# Antibody Fv design against a Nocardia nitroreductase/quinone reductase family protein

Target sequence: MVIITTTGAKSGRAITNPLVYLPDGDRIVLIASNGGADKHPAWYFNLLADPELTLEVGSETYRGKAELVADPERTALYDRMVERLPGFAEYRDKTSREIPVFAVYRTS

Starting Fv, numbered sequentially along each chain: VH: EVQLVQSGAEVKKPGSSVKVSCKASGGSFSDLVISWVRQAPGQGLEWMGGILPALGLPNYAQKFQGRVTITADESTSTAYMELSSLRSEDTAVYYCARALGLIGVLDSWGQGTLVTVSS VL: NFMLTQPHSVSESPGKTVTISCTRSSGSIGDDSVYWYQQRPGSAPTTVIYRYDVRPSGVPDRFSGSIDSSSNSASLTISGLKTEDEADYYCQSSDNKRSTSVFGGGTKLTVL

Co-folded model of the target and the binder:
Amino acid sequence: MVIITTTGAKSGRAITNPLVYLPDGDRIVLIASNGGADKHPAWYFNLLADPELTLEVGSETYRGKAELVADPERTALYDRMVERLPGFAEYRDKTSREIPVFAVYRTS
Amino acid sequence: EVQLVQSGAEVKKPGSSVKVSCKASGGSFSDLVISWVRQAPGQGLEWMGGILPALGLPNYAQKFQGRVTITADESTSTAYMELSSLRSEDTAVYYCARALGLIGVLDSWGQGTLVTVSS
Amino acid sequence: NFMLTQPHSVSESPGKTVTISCTRSSGSIGDDSVYWYQQRPGSAPTTVIYRYDVRPSGVPDRFSGSIDSSSNSASLTISGLKTEDEADYYCQSSDNKRSTSVFGGGTKLTVL
């Protein structure tokens, strides 16, 4: 589990969301599944407007920058999440929207 | 795959305005970020700004602040860039592009629109 | 605001390796992602590097990107150079603090 803090796209306020994540080497992967709902979660739009965020993973807190992942890598990362947490297959099946995937890189 | 088709070439007089359209297909328009980049003849690329249509949030390069207006129409899946108070140095090819964030990488580009500003 | 400086032109023979630099004027090159675009004459640009060395689908693995903190620069490297690689190349980076995007001045690659 990761706790992310994003900047609200309209409000400018700090917005905190607990998420599951996919570890991927030097980066972590966030999937905007929203439990399979037909709308993207608010933090998706927040990251498109301002890609900088704070991440809390275990006892570590650090700054990161999110990048939206294009296909075919988006689909490959989603499939890896399904292998880790099979419930993500059900989220994908519940909606016709293409579920966005972010790669988050730690900033210096 | 997102595809972007822009409006045709325009010839404008100094002091007027131009509005270039960028119609998107092959994805959900509200999920796209559309950015605008221009290129004067023989020159490099210059970022102008972009928009996140779902939120109606435009973002402008400081150089163009006050002269550029970027809008989006979700019903027609079309983004627009309007540049006012045109000068001869605004003669350029204007590109729209799908971006991966308001100031992110541009991963699909329109064909470009030549705008010529001459007296 | 920072600037991104590229050499005006580079040239090299087919089969060889060329490197195009992109030097950041202020702040660290590592603070923001660097992207690379190819523009052939008469065409719109296409993306060749998403982040340092991440390639879009269809871009050959002979294209790679890197950064060097000591020179405060990013580099695009093209190995096994082909005549079809002759184009203009642009780097781009984001200035998140000022909510703006910056392009380098561009580099004309000639394959002799």
């Amino acid at each position: 589990m990761v706790i992310i803090t994003t900047t609200g796209a309209k409000s400018g306020r700090a917005i905190t969301n607990p998420l599951v994540y996919l570890p991927d080497g030097d980066r972590i992967v966030l999937i905007a599944s929203n439990g399979g709902a037909d709308k993207h979660p608010a933090w998706y739009f927040n990251l498109l407007a301002d890609p900088e965020l704070t991440l809390e993973v275990g006892s570590e807190t650090y700054r990161g920058k999110a990048e939206l992942v294009a296909d075919p890598e988006r689909t490959a990362l989603y499939d890896r999440m399904v292998e880790r947490l099979p419930g993500f297959a059900e989220y994908r099946d519940k909606t016709s929207r293409e579920i966005p995937v972010f790669a988050v890189y730690r900033t210096s | 795959e997102v595809q972007l088709v822009q409006s045709g070439a325009e010839v404008k007089k100094p002091g007027s305005s131009v509005k270039v359209s960028c119609k998107a297909s092959g994805g959900s328009f509200s999920d796209l970020v559309i950015s605008w980049v221009r290129q004067a003849p023989g020159q490099g690329l210059e970022w102008m700004g972009g928009i996140l249509p779902a939120l109606g949030l435009p973002n402008y390069a400081q150089k163009f602040q006050g002269r550029v207006t970027i809008t989006a129409d979700e019903s027609t899946s079309t983004a627009y860039m309007e540049l006012s108070s045109l000068r001869s140095e605004d003669t350029a090819v204007y590109y729209c592009a799908r971006a991966l964030g308001l100031i992110g990488v541009l991963d699909s580009w329109g064909q470009g629109t030549l705008v010529t500003v001459s007296s | 605001n920072f600037m991104l400086t590229q050499p005006h032109s580079v040239s090299e023979s087919p089969g060889k390796t060329v490197t195009i630099s992109c030097t950041r004027s202020s702040g660290s090159i590592g603070d923001d992602s660097v992207y690379w675009y190819q523009q052939r004459p008469g065409s719109a640009p296409t993306t060749v590097i998403y982040r340092y060395d991440v390639r879009p689908s269809g871009v050959p693995d002979r294209f790679s990107g890197s950064i060097d903190s000591s020179s405060n620069s990013a580099s695009l490297t093209i190995s096994g150079l082909k005549t079809e690689d002759e184009a203009d190349y642009y780097c781009q980076s984001s200035d998140n603090k000022r909510s703006t995007s910056v392009f380098g001045g561009g580099t004309k690659l000639t394959v002799l």

All structures and binding outcomes here are computed, not measured.

## 1. Heavy Leu100Asp/Leu102Lys

Heavy Leu100Asp/Leu102Lys, in CDR-H3, scores far below the starting design and is dropped. Originally, heavy Leu100 rests on target Leu68, while heavy Leu102 lies against target Ala49 and pairs its backbone with that of target Leu48. The mutant has no reliable pose, but charged side chains plausibly suit these nonpolar partners poorly.

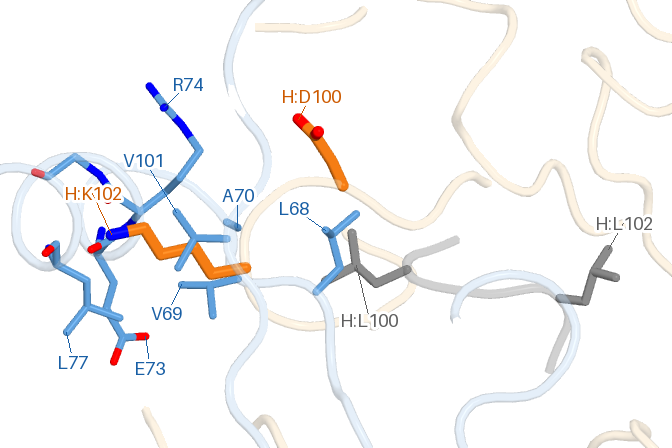
Heavy Leu100Asp/Leu102Lys is laid onto the earlier pose, with old side chains gray, new ones orange and target residues, including Leu68, Val69 and Ala70, blue. In every panel, a dashed line is a polar contact in that particular model; some don't hold up in repeat predictions, and the text doesn't count them.

## 2. Light Asn96Thr

Light Asn96Thr, in CDR-L3, is expected to help and is kept. Asparagine sits against target Pro51 and Glu52, hydrogen bonding to the latter. Threonine preserves all this and also meets target Lys65 with a hydrogen bond. Its compact, branched shape may hold the hydroxyl within reach of both charged partners.

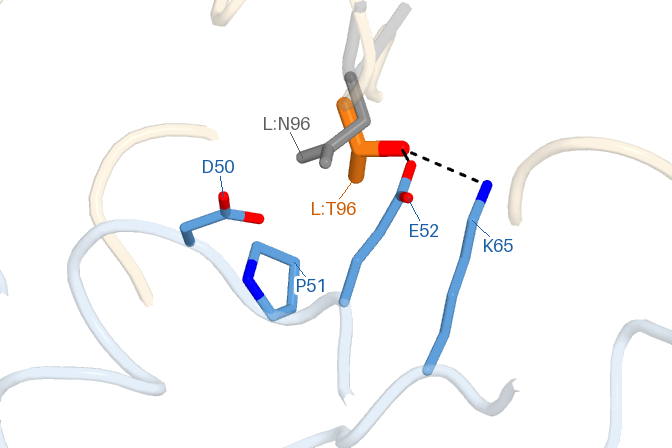
Light Asn96Thr is shown with target Asp50, Pro51, Glu52 and Lys65.

## 3. Heavy Leu55Tyr/Leu100Tyr

Heavy Leu55Tyr/Leu100Tyr scores above the best design so far and replaces it. In CDR-H2, heavy Tyr55 retains the leucine's contacts with target Lys10 and Phe45 and adds Ala9. In CDR-H3, heavy Tyr100 stays on target Leu68 and extends to Ala70. The rings probably cover more surface than leucine can, though their contributions cannot be separated.

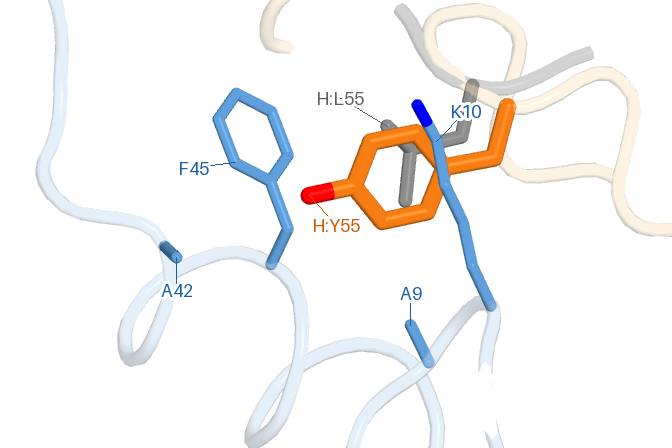
Heavy Leu55Tyr appears beside target Ala9, Lys10, Ala42 and Phe45.

## 4. Heavy Ala54Ile/Asp107Ala

Heavy Ala54Ile/Asp107Ala scores about level with the best design so far and is not kept. In CDR-H2, isoleucine leans on target Phe45 as alanine does, so the added bulk finds no new partner. Heavy position 107, in CDR-H3, has no lasting target contact with either side chain.

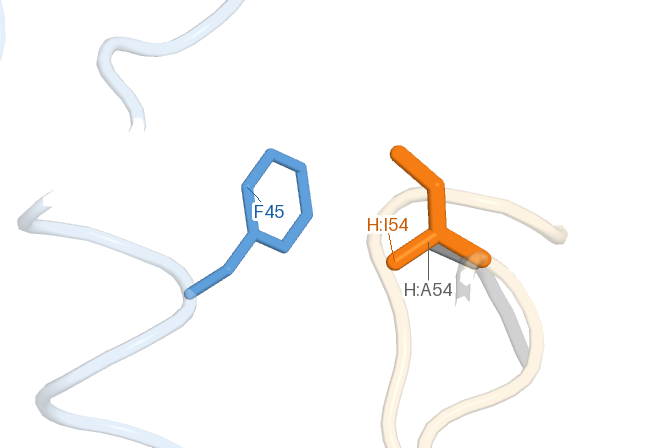
Heavy Ala54Ile is shown next to target Phe45.

## 5. Heavy Gly56Asp/Asp107Ala

Heavy Gly56Asp/Asp107Ala is expected to make little difference and is set aside. It adds a negative charge to CDR-H2 and removes one from CDR-H3. Neither position engages the target steadily before or after, which fits the outcome.

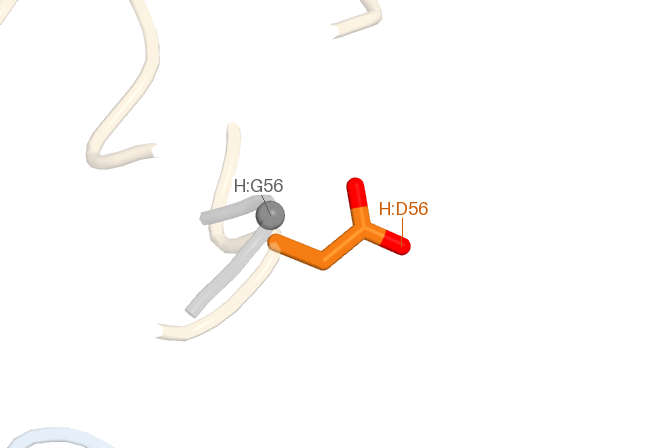
Heavy Gly56Asp has no target residue near enough to be drawn.

## 6. Heavy Ala54Ile/Val105Leu

Heavy Ala54Ile/Val105Leu is far less likely to bind, by the model, and is discarded. Heavy Ile54 still meets target Phe45, and heavy Leu105 in CDR-H3 grazes target Ala70, whereas valine has no steady contact. The pose shifts, and backbone hydrogen bonds are lost from heavy Asp31 to target Tyr44 and from light Asp31 to target Lys65. Since mutant 4 tolerates the isoleucine, the longer leucine is the likelier cause, but it is not tested alone.

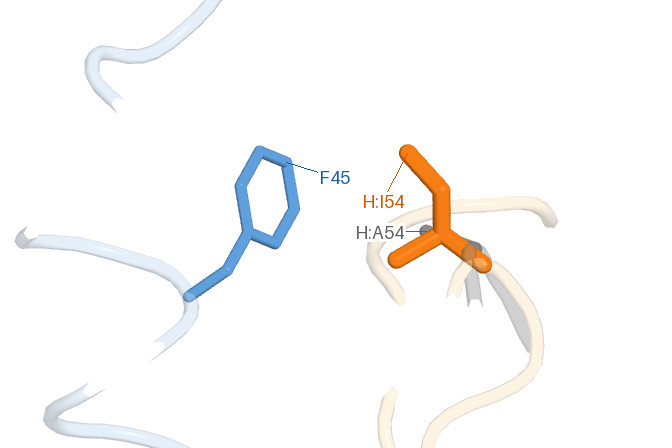
Heavy Ala54Ile is drawn with target Phe45.

## 7. Heavy Tyr55Arg/light Ser57Asp

The pair heavy Tyr55Arg/light Ser57Asp is expected to hurt and is not carried forward. Arginine reaches the same target residues as tyrosine: Ala9, Lys10 and Phe45. In CDR-L2, serine skims target Asp71 and Pro72, while aspartate settles against Pro72. These contacts do not explain the decline, although losing an aromatic ring or bringing an acid near target Asp71 could contribute.

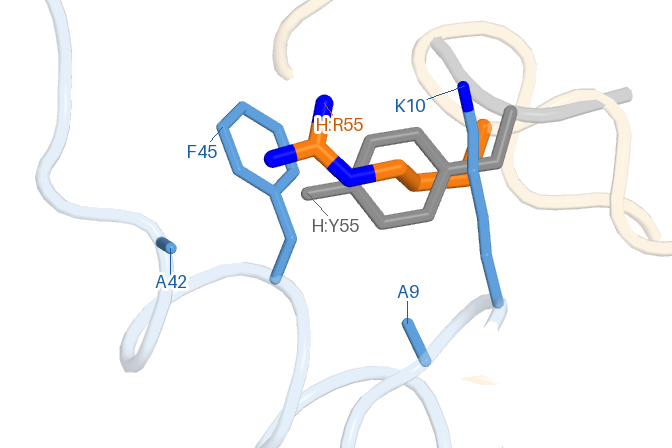
Heavy Tyr55Arg is shown among target Ala9, Lys10, Ala42 and Phe45.

## 8. Light Ser99Lys

With light Ser99Lys, the Fv is more likely to bind, by the model, and becomes the best design so far. Serine at this CDR-L3 position has no consistent target contact, while the longer lysine just reaches target Asp50. The contact is marginal, but attraction between opposite charges may account for the gain.

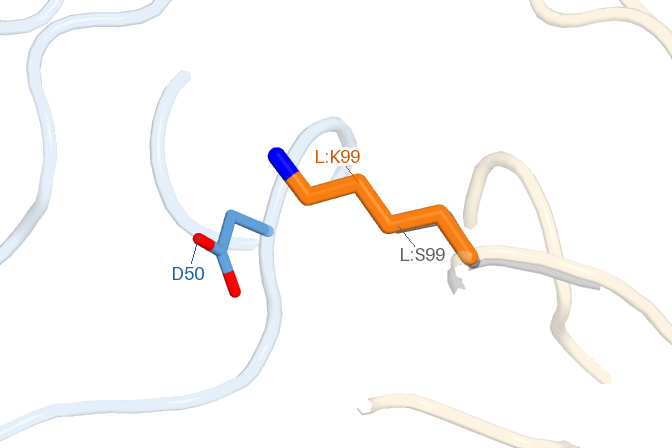
Light Ser99Lys appears with target Asp50.

## 9. Light Ser28Asn

Light Ser28Asn scores about the same as the best design so far, so serine stays. Neither small polar residue makes steady contact with the target from this CDR-L1 position, so there is probably little to gain or lose.

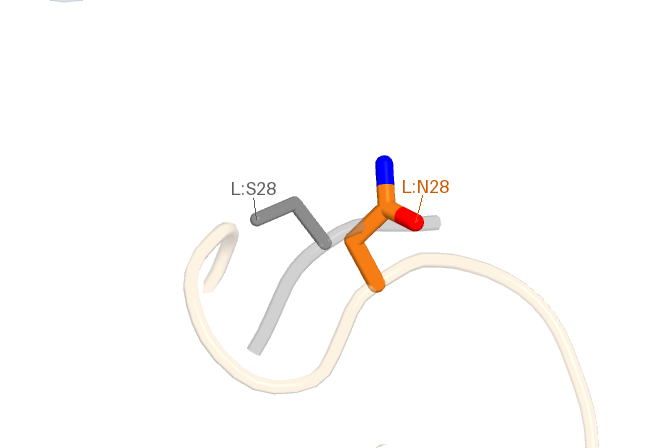
Light Ser28Asn is shown with no target residue close enough to include.

## 10. Light Val54Ile

Light Val54Ile, in CDR-L2, is expected neither to help nor to hurt and is left out. Valine brushes target Glu73, and isoleucine also brushes target Arg27 and Tyr105. Nearby, light Arg51 loses its salt bridge to target Glu73 and hydrogen bond to target Tyr105, but escapes the like charge of target Arg27. These effects may cancel.

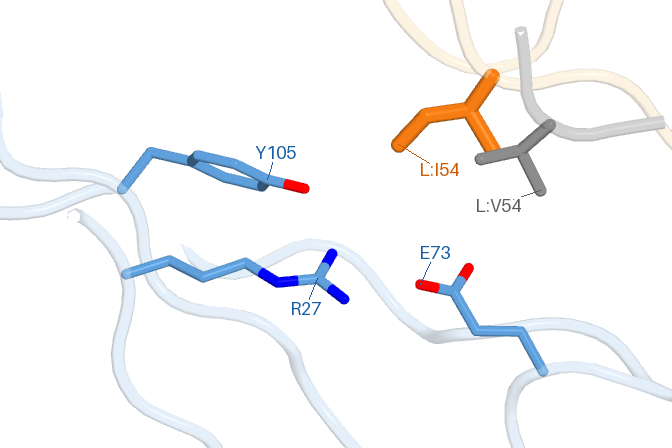
Light Val54Ile is drawn with target Arg27, Glu73 and Tyr105.

## 11. Light Arg51Asn

Light Arg51Asn scores far below the best design so far and is rejected. Despite lying near target Arg27, this CDR-L2 arginine forms a salt bridge with target Glu73 and both presses against and hydrogen bonds to target Tyr105. The short, neutral asparagine only skims target Glu67 and Tyr105. Light Tyr35 gains a hydrogen bond to target Glu67, but heavy Leu52 leaves target Leu48. The position seems to need a side chain with more reach.

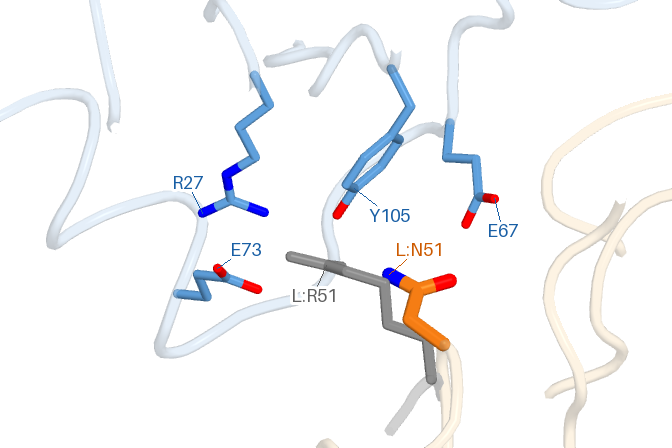
Light Arg51Asn is shown with target Arg27, Glu67, Glu73 and Tyr105.

## 12. Heavy Leu57Met/light Thr96Gln

By the model, heavy Leu57Met/light Thr96Gln is less likely to bind, and neither mutation is kept. In CDR-H2, methionine retains the leucine's contact with target Ala9 and adds Lys10. Glutamine stays against target Pro51 and Lys65 but loses threonine's hydrogen bonds to target Glu52 and Lys65. That loss is a plausible cause, though the methionine cannot be ruled out.

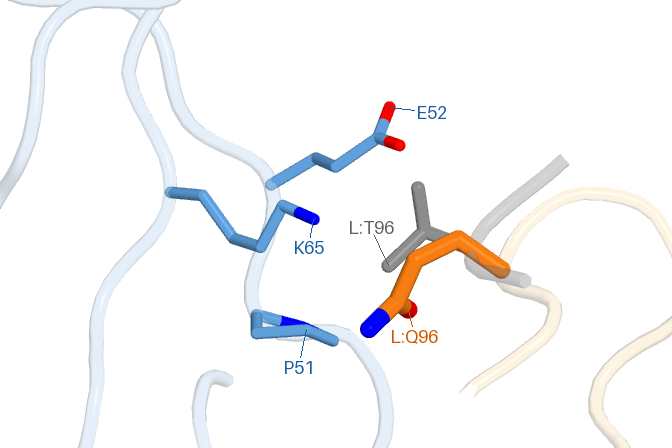
Light Thr96Gln appears beside target Pro51, Glu52 and Lys65.

## 13. Heavy Gly101Tyr

Heavy Gly101Tyr, in CDR-H3, is expected to hurt badly, so glycine stays. Glycine makes only glancing contact with target Leu48. Tyrosine lies against target Leu48 and Pro51, but neighbouring heavy Tyr100 comes off target Ala70. Making room for the ring may disturb the loop more than the new contacts repay.

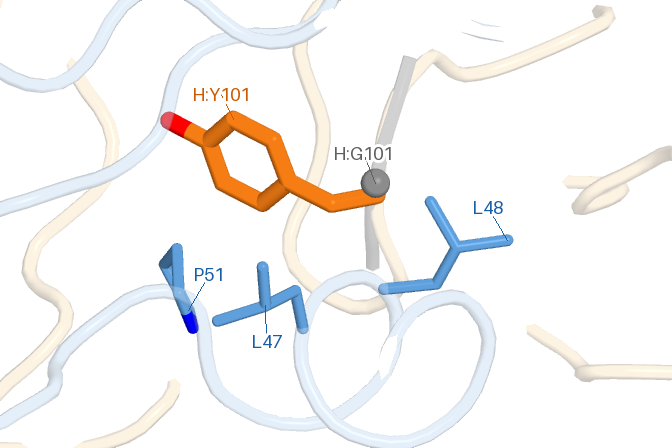
Heavy Gly101Tyr is shown with target Leu47, Leu48 and Pro51.

## 14. Heavy Tyr100Asp

The heavy Tyr100Asp mutant is much less likely to bind, by the model, and is dropped. Tyrosine covers target Leu68 and Ala70, whereas with aspartate the Fv cannot be placed with confidence. This echoes mutant 1 without a second mutation, suggesting that a small, charged group is a poor match for this nonpolar patch.

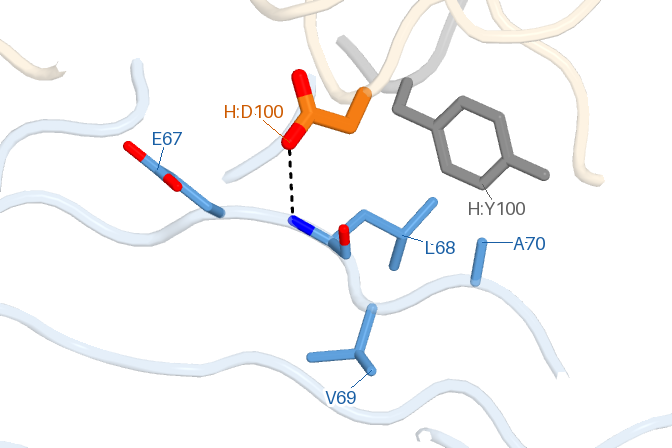
Heavy Tyr100Asp is drawn with target Glu67, Leu68, Val69 and Ala70.

## 15. Light Asp32Asn/Pro56Phe

Light Asp32Asn/Pro56Phe scores above the best design so far, and both mutations are carried forward. In CDR-L1, asparagine trades aspartate's salt bridge with target Lys65 for a hydrogen bond. In CDR-L2, phenylalanine rests on target Ala70, while proline has no steady contact. Hydrogen bonds also appear from light Tyr35 to target Glu67, and from light Tyr50 to target Glu73 and the Ala70 backbone. The light chain seems better seated, but neither mutation can take the credit alone.

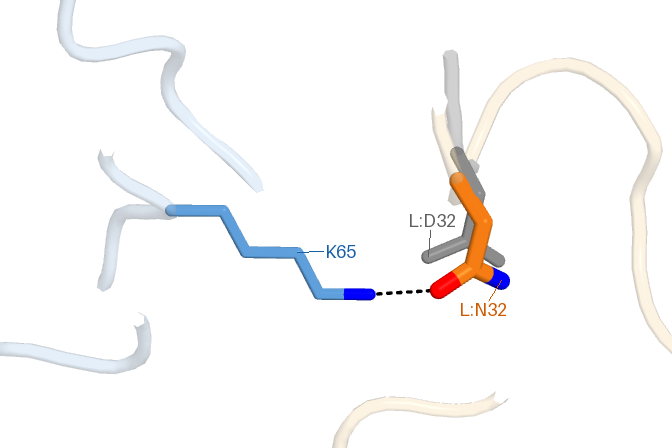
Light Asp32Asn is shown next to target Lys65.

## 16. Light Asp31Tyr/Arg51Tyr

Little change is expected from light Asp31Tyr/Arg51Tyr, which is not adopted. In CDR-L1, light Tyr31 exchanges a backbone hydrogen bond to target Lys65 for a hydrogen bond to target Glu52 and contact with target Thr107. Light Tyr51 stays against target Tyr105, giving up arginine's polar bonds along with its closeness to target Arg27.

Elsewhere, heavy Ile103 meets target Pro51, and light Tyr50 meets target Glu67 and Val69. However, light Thr96 loses its hydrogen bond to target Lys65, and light Lys97 and Lys99 lose salt bridges to target Glu52 and Asp50. Added packing appears to offset the polar losses.

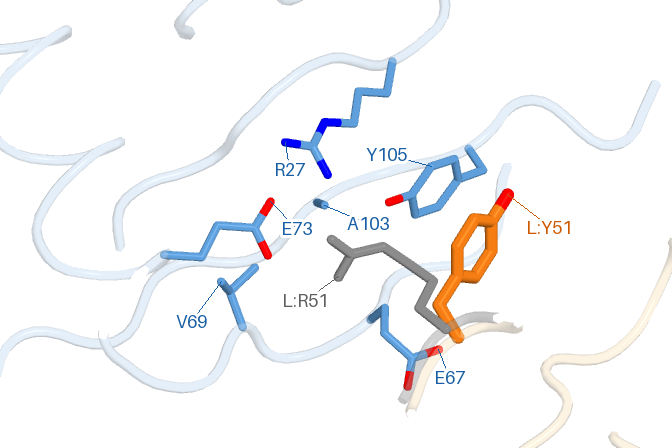
Light Arg51Tyr appears with target residues including Arg27, Glu67, Glu73 and Tyr105.

## 17. Heavy Gly101Trp

Heavy Gly101Trp scores far below the best design so far and is discarded. Where glycine scarcely reaches target Leu48, tryptophan lies against both it and target Pro51. Meanwhile light Tyr35 loses its hydrogen bond to target Glu67, light Lys97 its salt bridge to target Glu52, and light Lys99 its packing against target Asp50. As with tyrosine, bulk here seems to unsettle other contacts.

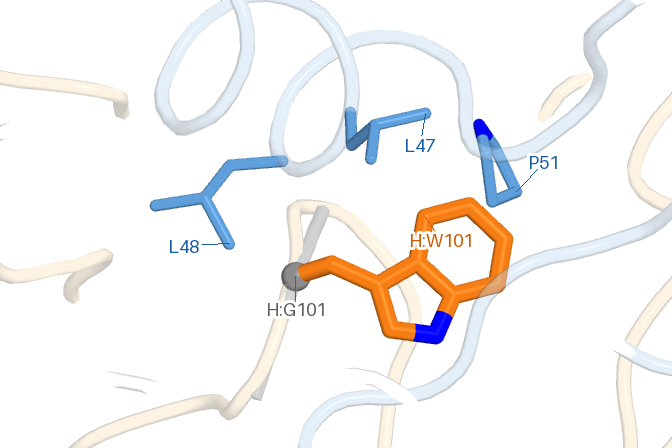
Heavy Gly101Trp is drawn with target Leu47, Leu48 and Pro51.

## 18. Light Lys99His

Light Lys99His is expected to hurt greatly, and lysine is retained. In the best design so far, the lysine lies against target Asp50 and forms a salt bridge with it. Histidine only grazes target Ala49 and Asp50. Like the original serine, it probably lacks the length and dependable positive charge for that pairing.

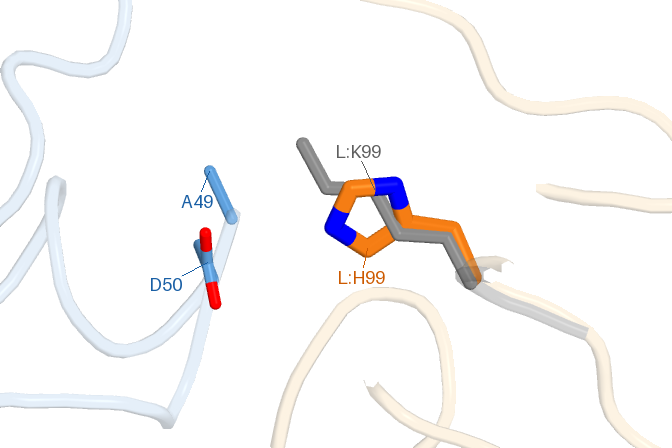
Light Lys99His is shown with target Ala49 and Asp50.

## The final design

The overall best is mutant 15, which carries heavy Leu55Tyr/Leu100Tyr and light Asp32Asn/Pro56Phe/Asn96Thr/Ser99Lys. It scores far above the starting design, and its interface is predicted with confidence.

Final sequences: VH: EVQLVQSGAEVKKPGSSVKVSCKASGGSFSDLVISWVRQAPGQGLEWMGGILPAYGLPNYAQKFQGRVTITADESTSTAYMELSSLRSEDTAVYYCARAYGLIGVLDSWGQGTLVTVSS VL: NFMLTQPHSVSESPGKTVTISCTRSSGSIGDNSVYWYQQRPGSAPTTVIYRYDVRFSGVPDRFSGSIDSSSNSASLTISGLKTEDEADYYCQSSDTKRKTSVFGGGTKLTVL

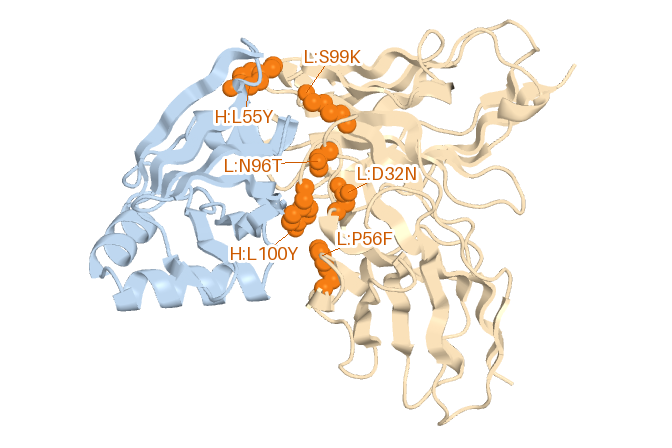
The whole final complex has the target in pale blue, the binder in pale orange and side chains that differ from the start as orange spheres.

## What this target wants

On the heavy chain, the predictions favor aromatic and nonpolar side chains: tyrosine at 100 over target Leu68 and Ala70, and tyrosine at 55 over target Ala9 and Phe45. Heavy Val33, Leu52, Ala54 and Leu102 complete the cover of the target helix bearing Phe45, Leu48 and Ala49.

On the light chain, they favor polar groups of suitable length: threonine at 96 for target Glu52 and Lys65, and lysine at 99 for target Asp50. Light 51 appears to need a large side chain against target Tyr105, either arginine or, alongside light Asp31Tyr, tyrosine. Light Asn32 and Phe56 are favored as a pair, facing target Lys65 and Ala70 respectively.

The predictions argue against aspartate at heavy 100, large rings in place of heavy Gly101, asparagine at light 51 and histidine at light 99. Heavy Val105Leu and light Thr96Gln are suspect, though tested only in pairs. Extra bulk is favored where it adds contact while leaving the neighbouring interactions intact.